Designing a minibinder for an EVE domain protein

An arginine on a surface loop of an EVE domain-containing protein from Thermotogae offers a binder both a positive charge and a long side chain to lean on. Beside it lies a short, largely hydrophobic helix. The binder modelled at this site has 66 residues in three helices and their loops.

Target sequence: MRIAKSRSWEAFRTGREHGVWGCNRKRYGNWKPGERLVFFIENNGVAICEITGEQFESDEIIWEDNLFPNRIKFSCSNVLEGKSGAELQASIKKILREGYGPTYGTLILFGTEIPEELEKKIEELI

Starting binder: MRRNERAIERFYAMVEDLDPNDDAEVRRVYRVARRLARRLREVGDEGYREVRRLLVRVKRELARNQ

Here is the predicted structure of the unmutated complex.
């Protein structure tokens, strides 16, 4: 399981429409097809997704404000917004804070695989 | 709460809210971590080691593939 963050609903929906997510760094190198990918979208959204392809580079313009040339393919089975999205995001963050600790944001920052014990708890919610 | 504990808590909250695709935010986290690590080292605070570990990782992340 990996957790990604989108700064905006618009950026997320644009990426999902193209079936890709992106960044300026080569950080997806050990992300594998079939892994669960969970998005935190702003403070009020959760997307339940799966990685569908290995890291690749692309010059295709997808997002208006940045190229983000390092890409990963994904598809989503569920997208929660509004109150239910906000509540699920808060519940997942609580699991991470309680089990990993106050530095759990580094799991998202570095694209680190979620510890198996915490992944199991999160899967029970999603 | 002690002044250093409050500063450490604010730093952890900053990392928690960080957007990894915002290079300016990641650079700001690096600068805060560097200043905090220096301060914690000077006073021998137990939090130094964890903040230093994060500082090294954030610096490495900023250097990757730019």
């Amino acid at each position: 399981m990996r957790i990604a963050k989108s700064r905006s609903w618009e950026a997320f929906r644009t990426g999902r429409e193209h079936g890709v997510w992106g960044c300026n760094r080569k950080r997806y190198g050990n992300w594998k097809p079939g892994e669960r990918l969970v998005f935190f979208i702003e403070n009020n959204g959760v997307a339940i997704c799966e990685i569908t392809g290995e890291q690749f580079e692309s010059d295709e313009i997808i997002w208006e404000d940045n190229l983000f040339p390092n890409r990963i393919k994904f598809s989503c089975s569920n997208v929660l917004e509004g109150k239910s999205g906000a509540e699920l995001q808060a519940s997942i963050k609580k699991i991470l804070r309680e089990g990993y600790g106050p530095t759990y944001g580094t799991l998202i920052l570095f694209g680190t695989e979620i510890p198996e014990e915490l992944e199991k708890k999160i899967e029970e919610l999603i | 709460m002690r002044r250093n504990e409050r500063a450490i808590e604010r730093f952890y909250a900053m990392v928690e809210d960080l957007d990894p695709n915002d290079d300016a935010e990641v650079r700001r986290v690096y600068r805060v971590a560097r200043r905090l690590a220096r301060r914690l080292r000077e006073v021998g605070d137990e939090g130094y080691r964890e903040v230093r570990r994060l500082l090294v990782r954030v610096k490495r992340e900023l250097a990757r593939n730019q």

That arginine is the target's Arg25, and the helix includes Leu109 and Phe110. The binder meets them and their neighbours with its first and third helices and the turn leading into its second. All structures and binding outcomes here come from computation, and none has been measured. Each variant edits the reference, meaning the best binder so far.

What does Asn21Tyr do in the binder's first loop?

Result: It is predicted to diminish binding. Asn21 hydrogen bonds to the backbone of target Gly22 and rests against Cys23 and Phe68. With tyrosine, the binder cannot be placed reliably, perhaps because the ring is too bulky for this spot.

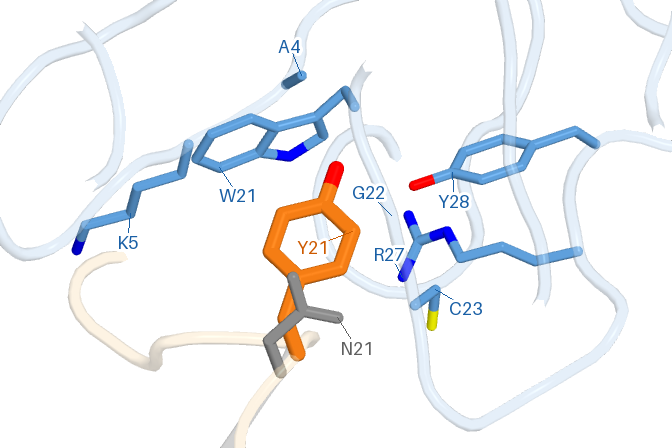
Asn21Tyr near target Trp21, Gly22 and Cys23, with the old side chain in gray, the new in orange and target residues in blue. Here and below, any dashes link polar atoms that lie close in one sampled model; the description keeps to bonds found in a majority of the models.

How does Val58Ala + Glu61Asn fare in the third helix?

Result: The variant scores below the reference. Val58 only grazes target Leu109 and Phe110, while Glu61 lies against target Arg25 and Phe110. Both replacements are shorter and may reach less of this surface, but the modelled complex is too uncertain to tell.

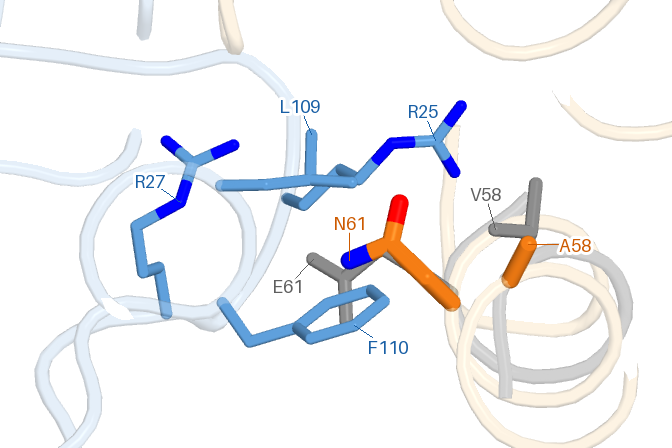
Val58Ala + Glu61Asn beside target Arg25, Leu109 and Phe110.

What about Val26Gly in the second helix?

Result: Predicted affinity decreases. Val26 makes only glancing contact with target Arg25 and Leu109, and the variant has no dependable binding position. Glycine tends to destabilize helices, so the cost may lie in the binder's own fold.

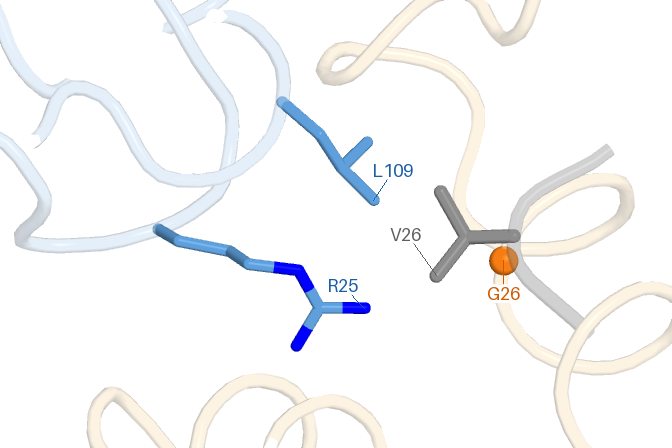
Val26Gly with target Arg25 and Leu109.

What happens with Arg64Val in the binder's tail?

Result: Predicted binding is essentially unchanged, and the reference stays. Arg64's hydrogen bond to the backbone of target Lys26 disappears, as does Glu61's backbone bond to target Arg25, and valine finds no lasting partner. Those bonds seem dispensable in this design.

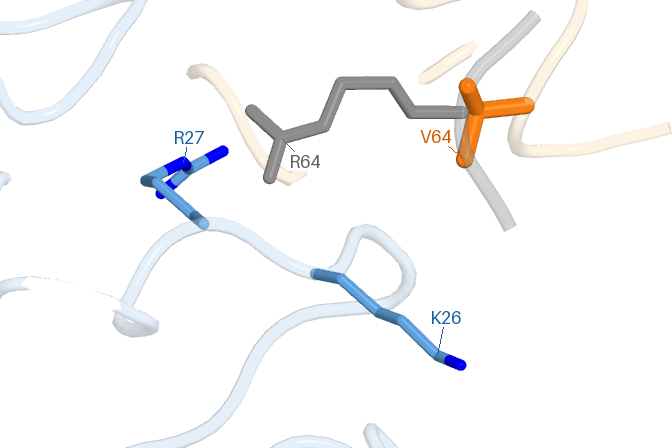
Arg64Val near target Lys26 and Arg27.

How does the first loop take Asn21Gln?

Result: The edit is predicted to boost binding, and this variant becomes the reference. Glutamine keeps the bond to target Gly22 and the contact with Phe68, and leans on target Trp21 instead of Cys23. Its extra methylene may supply reach without tyrosine's bulk. Elsewhere, binder Glu25 gains a salt bridge to target Arg7, while binder Val26 and Val58 settle against the target helix.

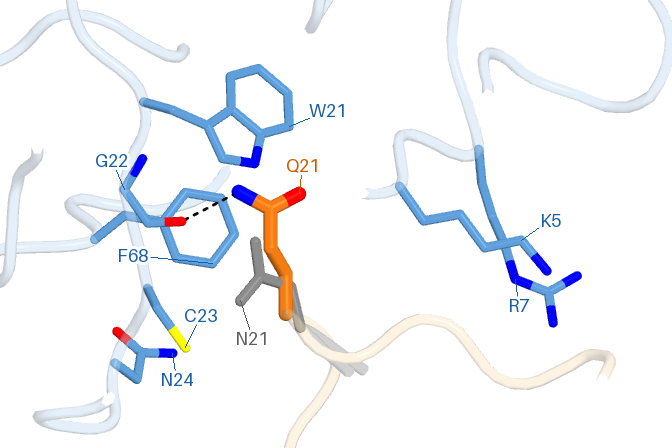
Asn21Gln among target Trp21, Gly22 and Phe68.

What comes of Arg57Phe + Val58Ala in the third helix?

Result: The predicted effect is negative. Phenylalanine still touches target Phe110 but cannot make arginine's hydrogen bond to target Thr112, and alanine hardly reaches Phe110. Binder Glu61 also loses its salt bridge to target Arg25. Either edit could be responsible.

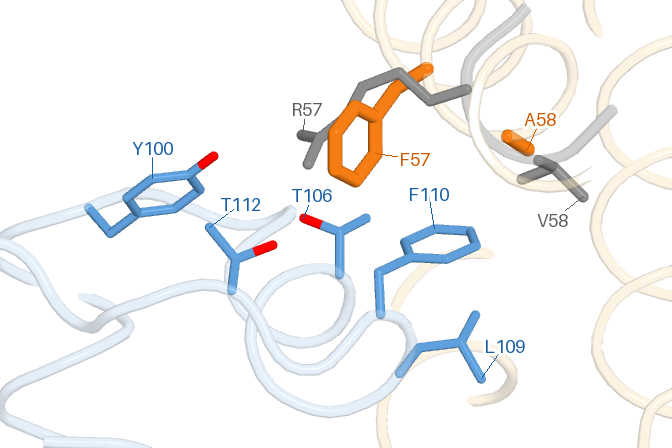
Arg57Phe + Val58Ala beside target Phe110 and Thr112.

How does Tyr12Glu + Glu61Asp, in the first and third helices, compare?

Result: It is predicted to bind worse. Tyr12 covers target Pro102 and Thr103, whereas glutamate touches only Pro102. Asp61 preserves the salt bridge to target Arg25 and the contact with Phe110. That makes the missing ring a plausible cause, though the edits are not tested separately.

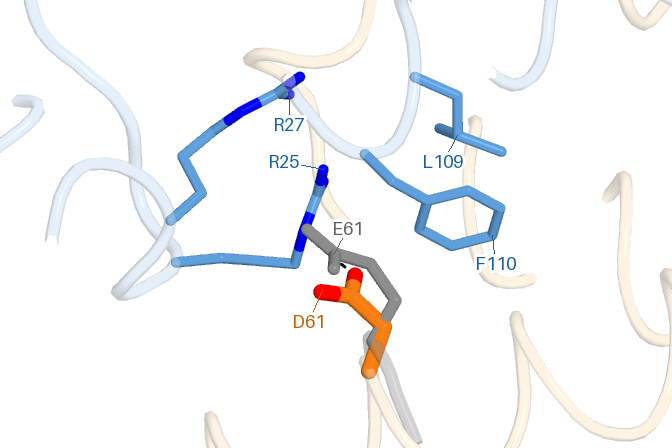
Glu61Asp with target Arg25 and Phe110.

What does Asp23Met + Arg57His do in the second and third helices?

Result: It scores about level with the reference and is not kept. Methionine trades the salt bridge to target Arg25 for packing against it and a backbone hydrogen bond to target Asn24. Histidine stays on target Phe110 but drops the Thr112 bond. Gains and losses may cancel.

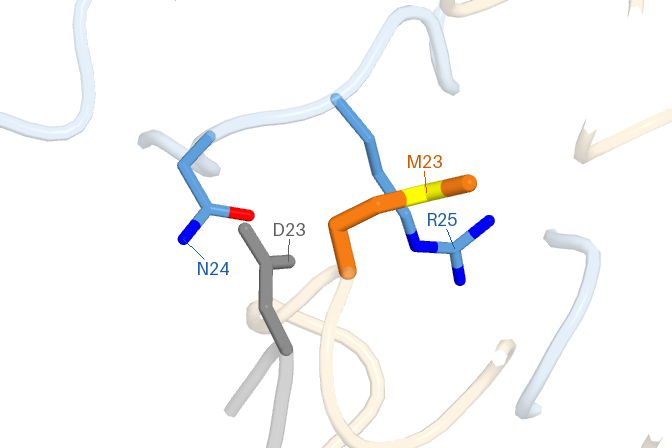
Asp23Met next to target Asn24 and Arg25.

What is the effect of Glu16Asp in the first helix?

Result: Predicted affinity decreases. Glu16 forms a salt bridge with target Arg97. The shorter aspartate gives that up while staying against target Tyr104 and adding hydrogen bonds with target Lys5 and Gly105. In this setting, the new bonds apparently do not repay what is lost.

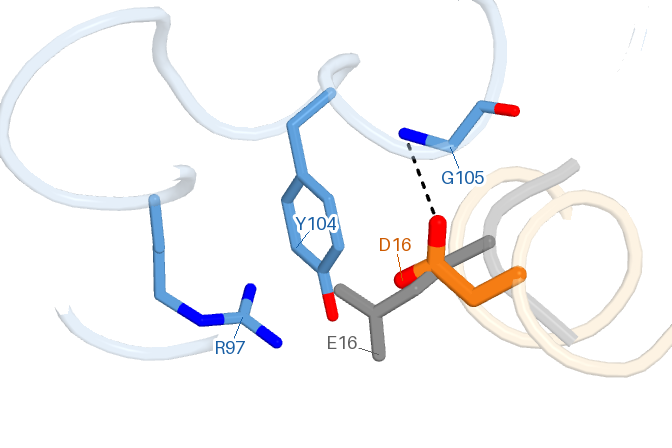
Glu16Asp with target Arg97, Tyr104 and Gly105.

And Glu61Asn on its own?

Result: This variant scores below the reference. Asparagine still touches target Arg25 and Phe110, but the salt bridge to Arg25 becomes an ordinary hydrogen bond. With no other contacts changing, a likely explanation is that it gives up charge pairing without adding surface.

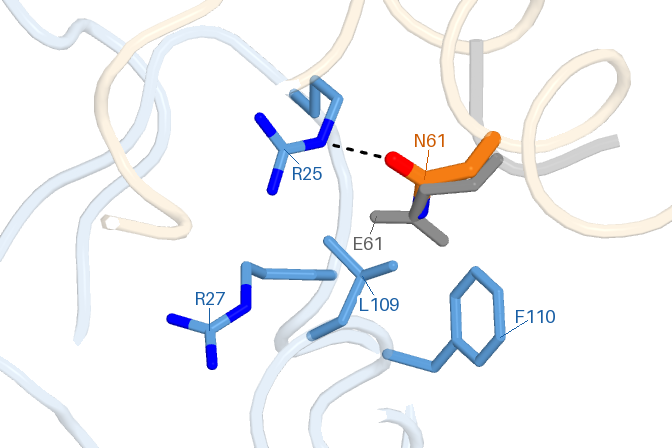
Glu61Asn facing target Arg25 and Phe110.

How does Val15Ala + Asp23Glu fare, on either side of the first loop?

Result: It is predicted to bind far worse. In the reference, Val15 sits on target Gly105 and Thr106, and Asp23 pairs with target Arg25. The variant yields no trustworthy complex, so lost packing and a misplaced charge are only possibilities.

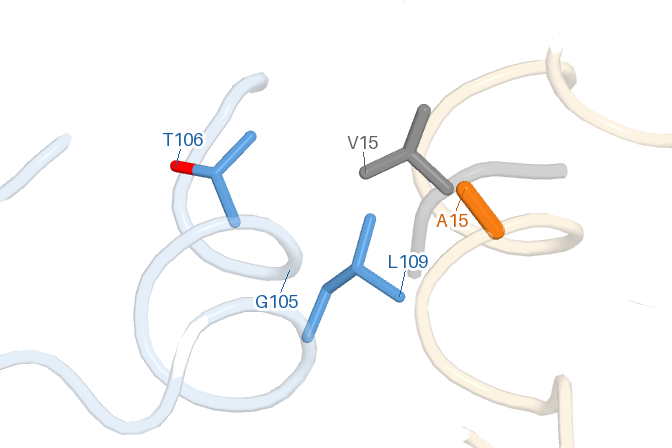
Val15Ala near target Gly105, Thr106 and Leu109.

What about Tyr12Ile + Glu25Lys in the first two helices?

Result: The predicted effect is strongly negative. The edits remove the ring lying on target Pro102 and Thr103 and reverse the charge facing target Arg7. Poorer packing and repulsion could both contribute, although the binder's new position is unresolved.

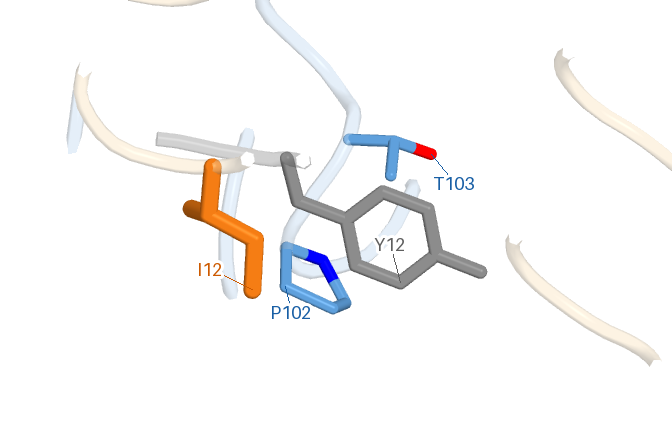
Tyr12Ile with target Pro102 and Thr103.

How does the third helix take Arg57Met + Glu61Tyr?

Result: Predicted affinity increases, and both edits join Gln21 in the reference. Met57 lies on target Thr106 and Phe110, and Tyr61 spans target Arg25, Leu109 and Phe110. The old side chains' hydrogen bond to Thr112 and salt bridge to Arg25 are gone. Broader nonpolar coverage seems to outweigh them, though neither edit can claim the gain alone.

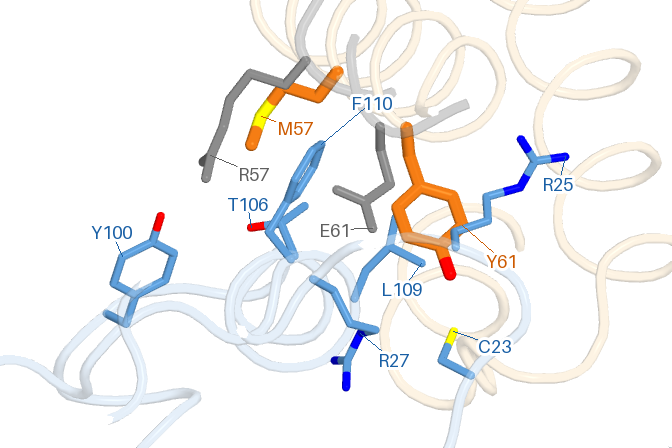
Arg57Met + Glu61Tyr beside target Arg25, Thr106, Leu109 and Phe110.

What follows from Asp23Asn + Glu50Phe in the second and third helices?

Result: The variant scores far below the reference. Asn23 offers target Arg25 a hydrogen bond in place of a salt bridge. Glu50 only brushes target Thr103, and phenylalanine finds no stable contact. Binder Asp22 also loses a salt bridge to target Arg7, so weaker charge pairing may be part of the cost.

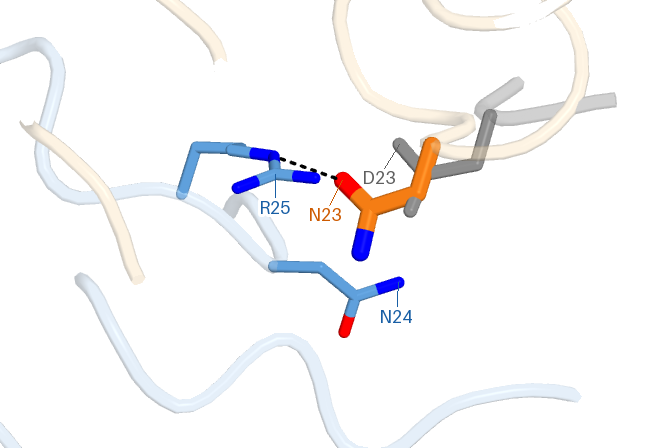
Asp23Asn next to target Asn24 and Arg25.

What does Glu16Tyr + Pro20Ile do to the first helix and loop?

Result: It is predicted to diminish binding sharply. Glu16 pairs with target Arg97, and Pro20 nestles against target Arg27, Ile108 and Leu109. No reliable arrangement emerges for the variant. Proline's rigid ring may shape the loop, but its role is not isolated here.

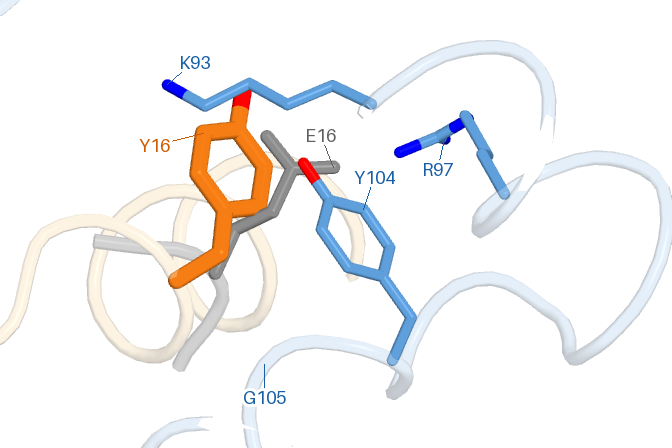
Glu16Tyr near target Arg97 and Tyr104.

How does Leu18Trp + Tyr61Met, in the first loop and third helix, compare?

Result: Predicted affinity decreases steeply. Tryptophan rests on target Leu109, which leucine only skims, and methionine keeps tyrosine's packing partners. Binder Arg64 loses its hydrogen bonds with target Arg25 and Lys26, but the contacts do not readily explain so large a drop.

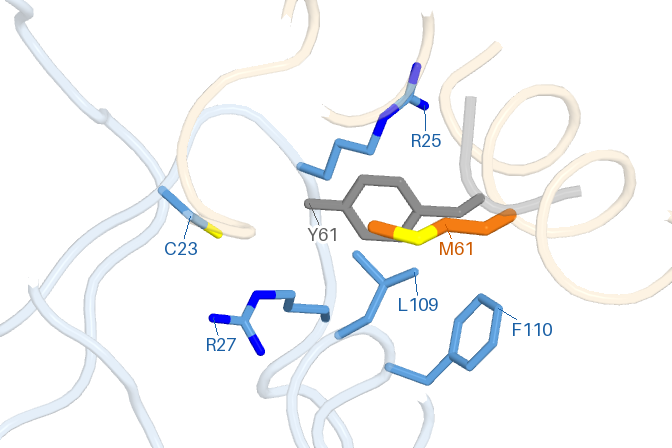
Tyr61Met with target Arg25, Leu109 and Phe110.

What comes of Glu16Asp + Leu55Ala in the first and third helices?

Result: The variant is predicted to bind far better and becomes the reference. Asp16 gives up the salt bridge to target Arg97, tucks against target Thr103, Tyr104 and Gly105, and hydrogen bonds to the backbone of the latter two. Aspartate suits the exposed amides at the start of a helix. Yet Glu16Asp alone scores below the earlier reference, and binder position 55 has no persistent target contact with either side chain. Ala55, or the Met57 and Tyr61 acquired since, may let the binder sit differently.

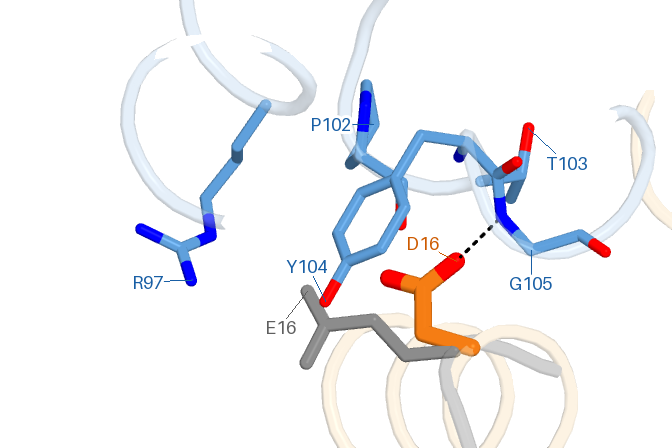
Glu16Asp among target Arg97, Thr103, Tyr104 and Gly105.

What happens with Arg2Pro + Leu18Ala in the first helix and loop?

Result: The predicted effect is negative. Leu18 now rests on target Leu109, which alanine scarcely reaches, and binder Asp16 loses its bond to the backbone of target Tyr104. Binder position 2 stays off the interface, though proline could alter the start of its helix.

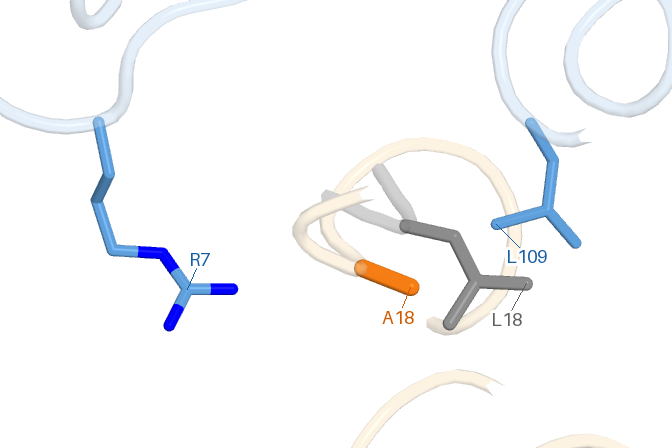
Leu18Ala near target Arg7 and Leu109.

The best design overall carries Glu16Asp + Asn21Gln + Leu55Ala + Arg57Met + Glu61Tyr. It is predicted to bind far better than the starting binder, with a confidently modelled interface.

Final binder: MRRNERAIERFYAMVDDLDPQDDAEVRRVYRVARRLARRLREVGDEGYREVRRLAVMVKRYLARNQ

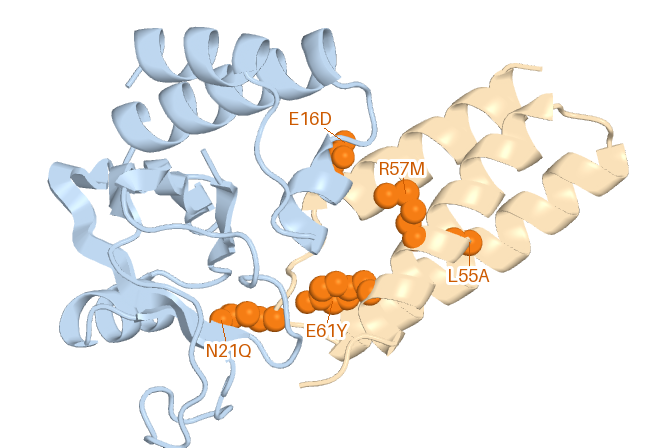
The final complex, with the target in pale blue, the binder in pale orange and side chains that differ from the start as orange spheres.

The predictions favor a binder that covers the target's hydrophobic helix and the loop before it with nonpolar surface. Binder Tyr12 lays a ring on target Pro102 and Thr103, binder Leu18 and Pro20 meet target Leu109, and binder Met57 and Tyr61 together cover target Phe110.

Around that patch, they favor polar groups with suitable reach. Glutamine at binder position 21 bonds to the backbone of target Gly22 while touching Trp21 and Phe68. Aspartate at binder position 16 caps the target helix, but is favored only in the design that also has Ala55, Met57 and Tyr61. Binder Asp22 and Asp23 complement target Arg7 and Arg25, and Arg25 also appears to accept packing from methionine or tyrosine in place of a charge.

On the binder, the predictions argue against tyrosine at 21, glycine at 26 and asparagine at 61. Less directly, since the edits come in pairs, they discourage removing the ring at 12 or the proline at 20, shrinking the valines at 15 and 58, greatly resizing Leu18, swapping Asp23 for asparagine or glutamate, and putting a positive charge opposite target Arg7.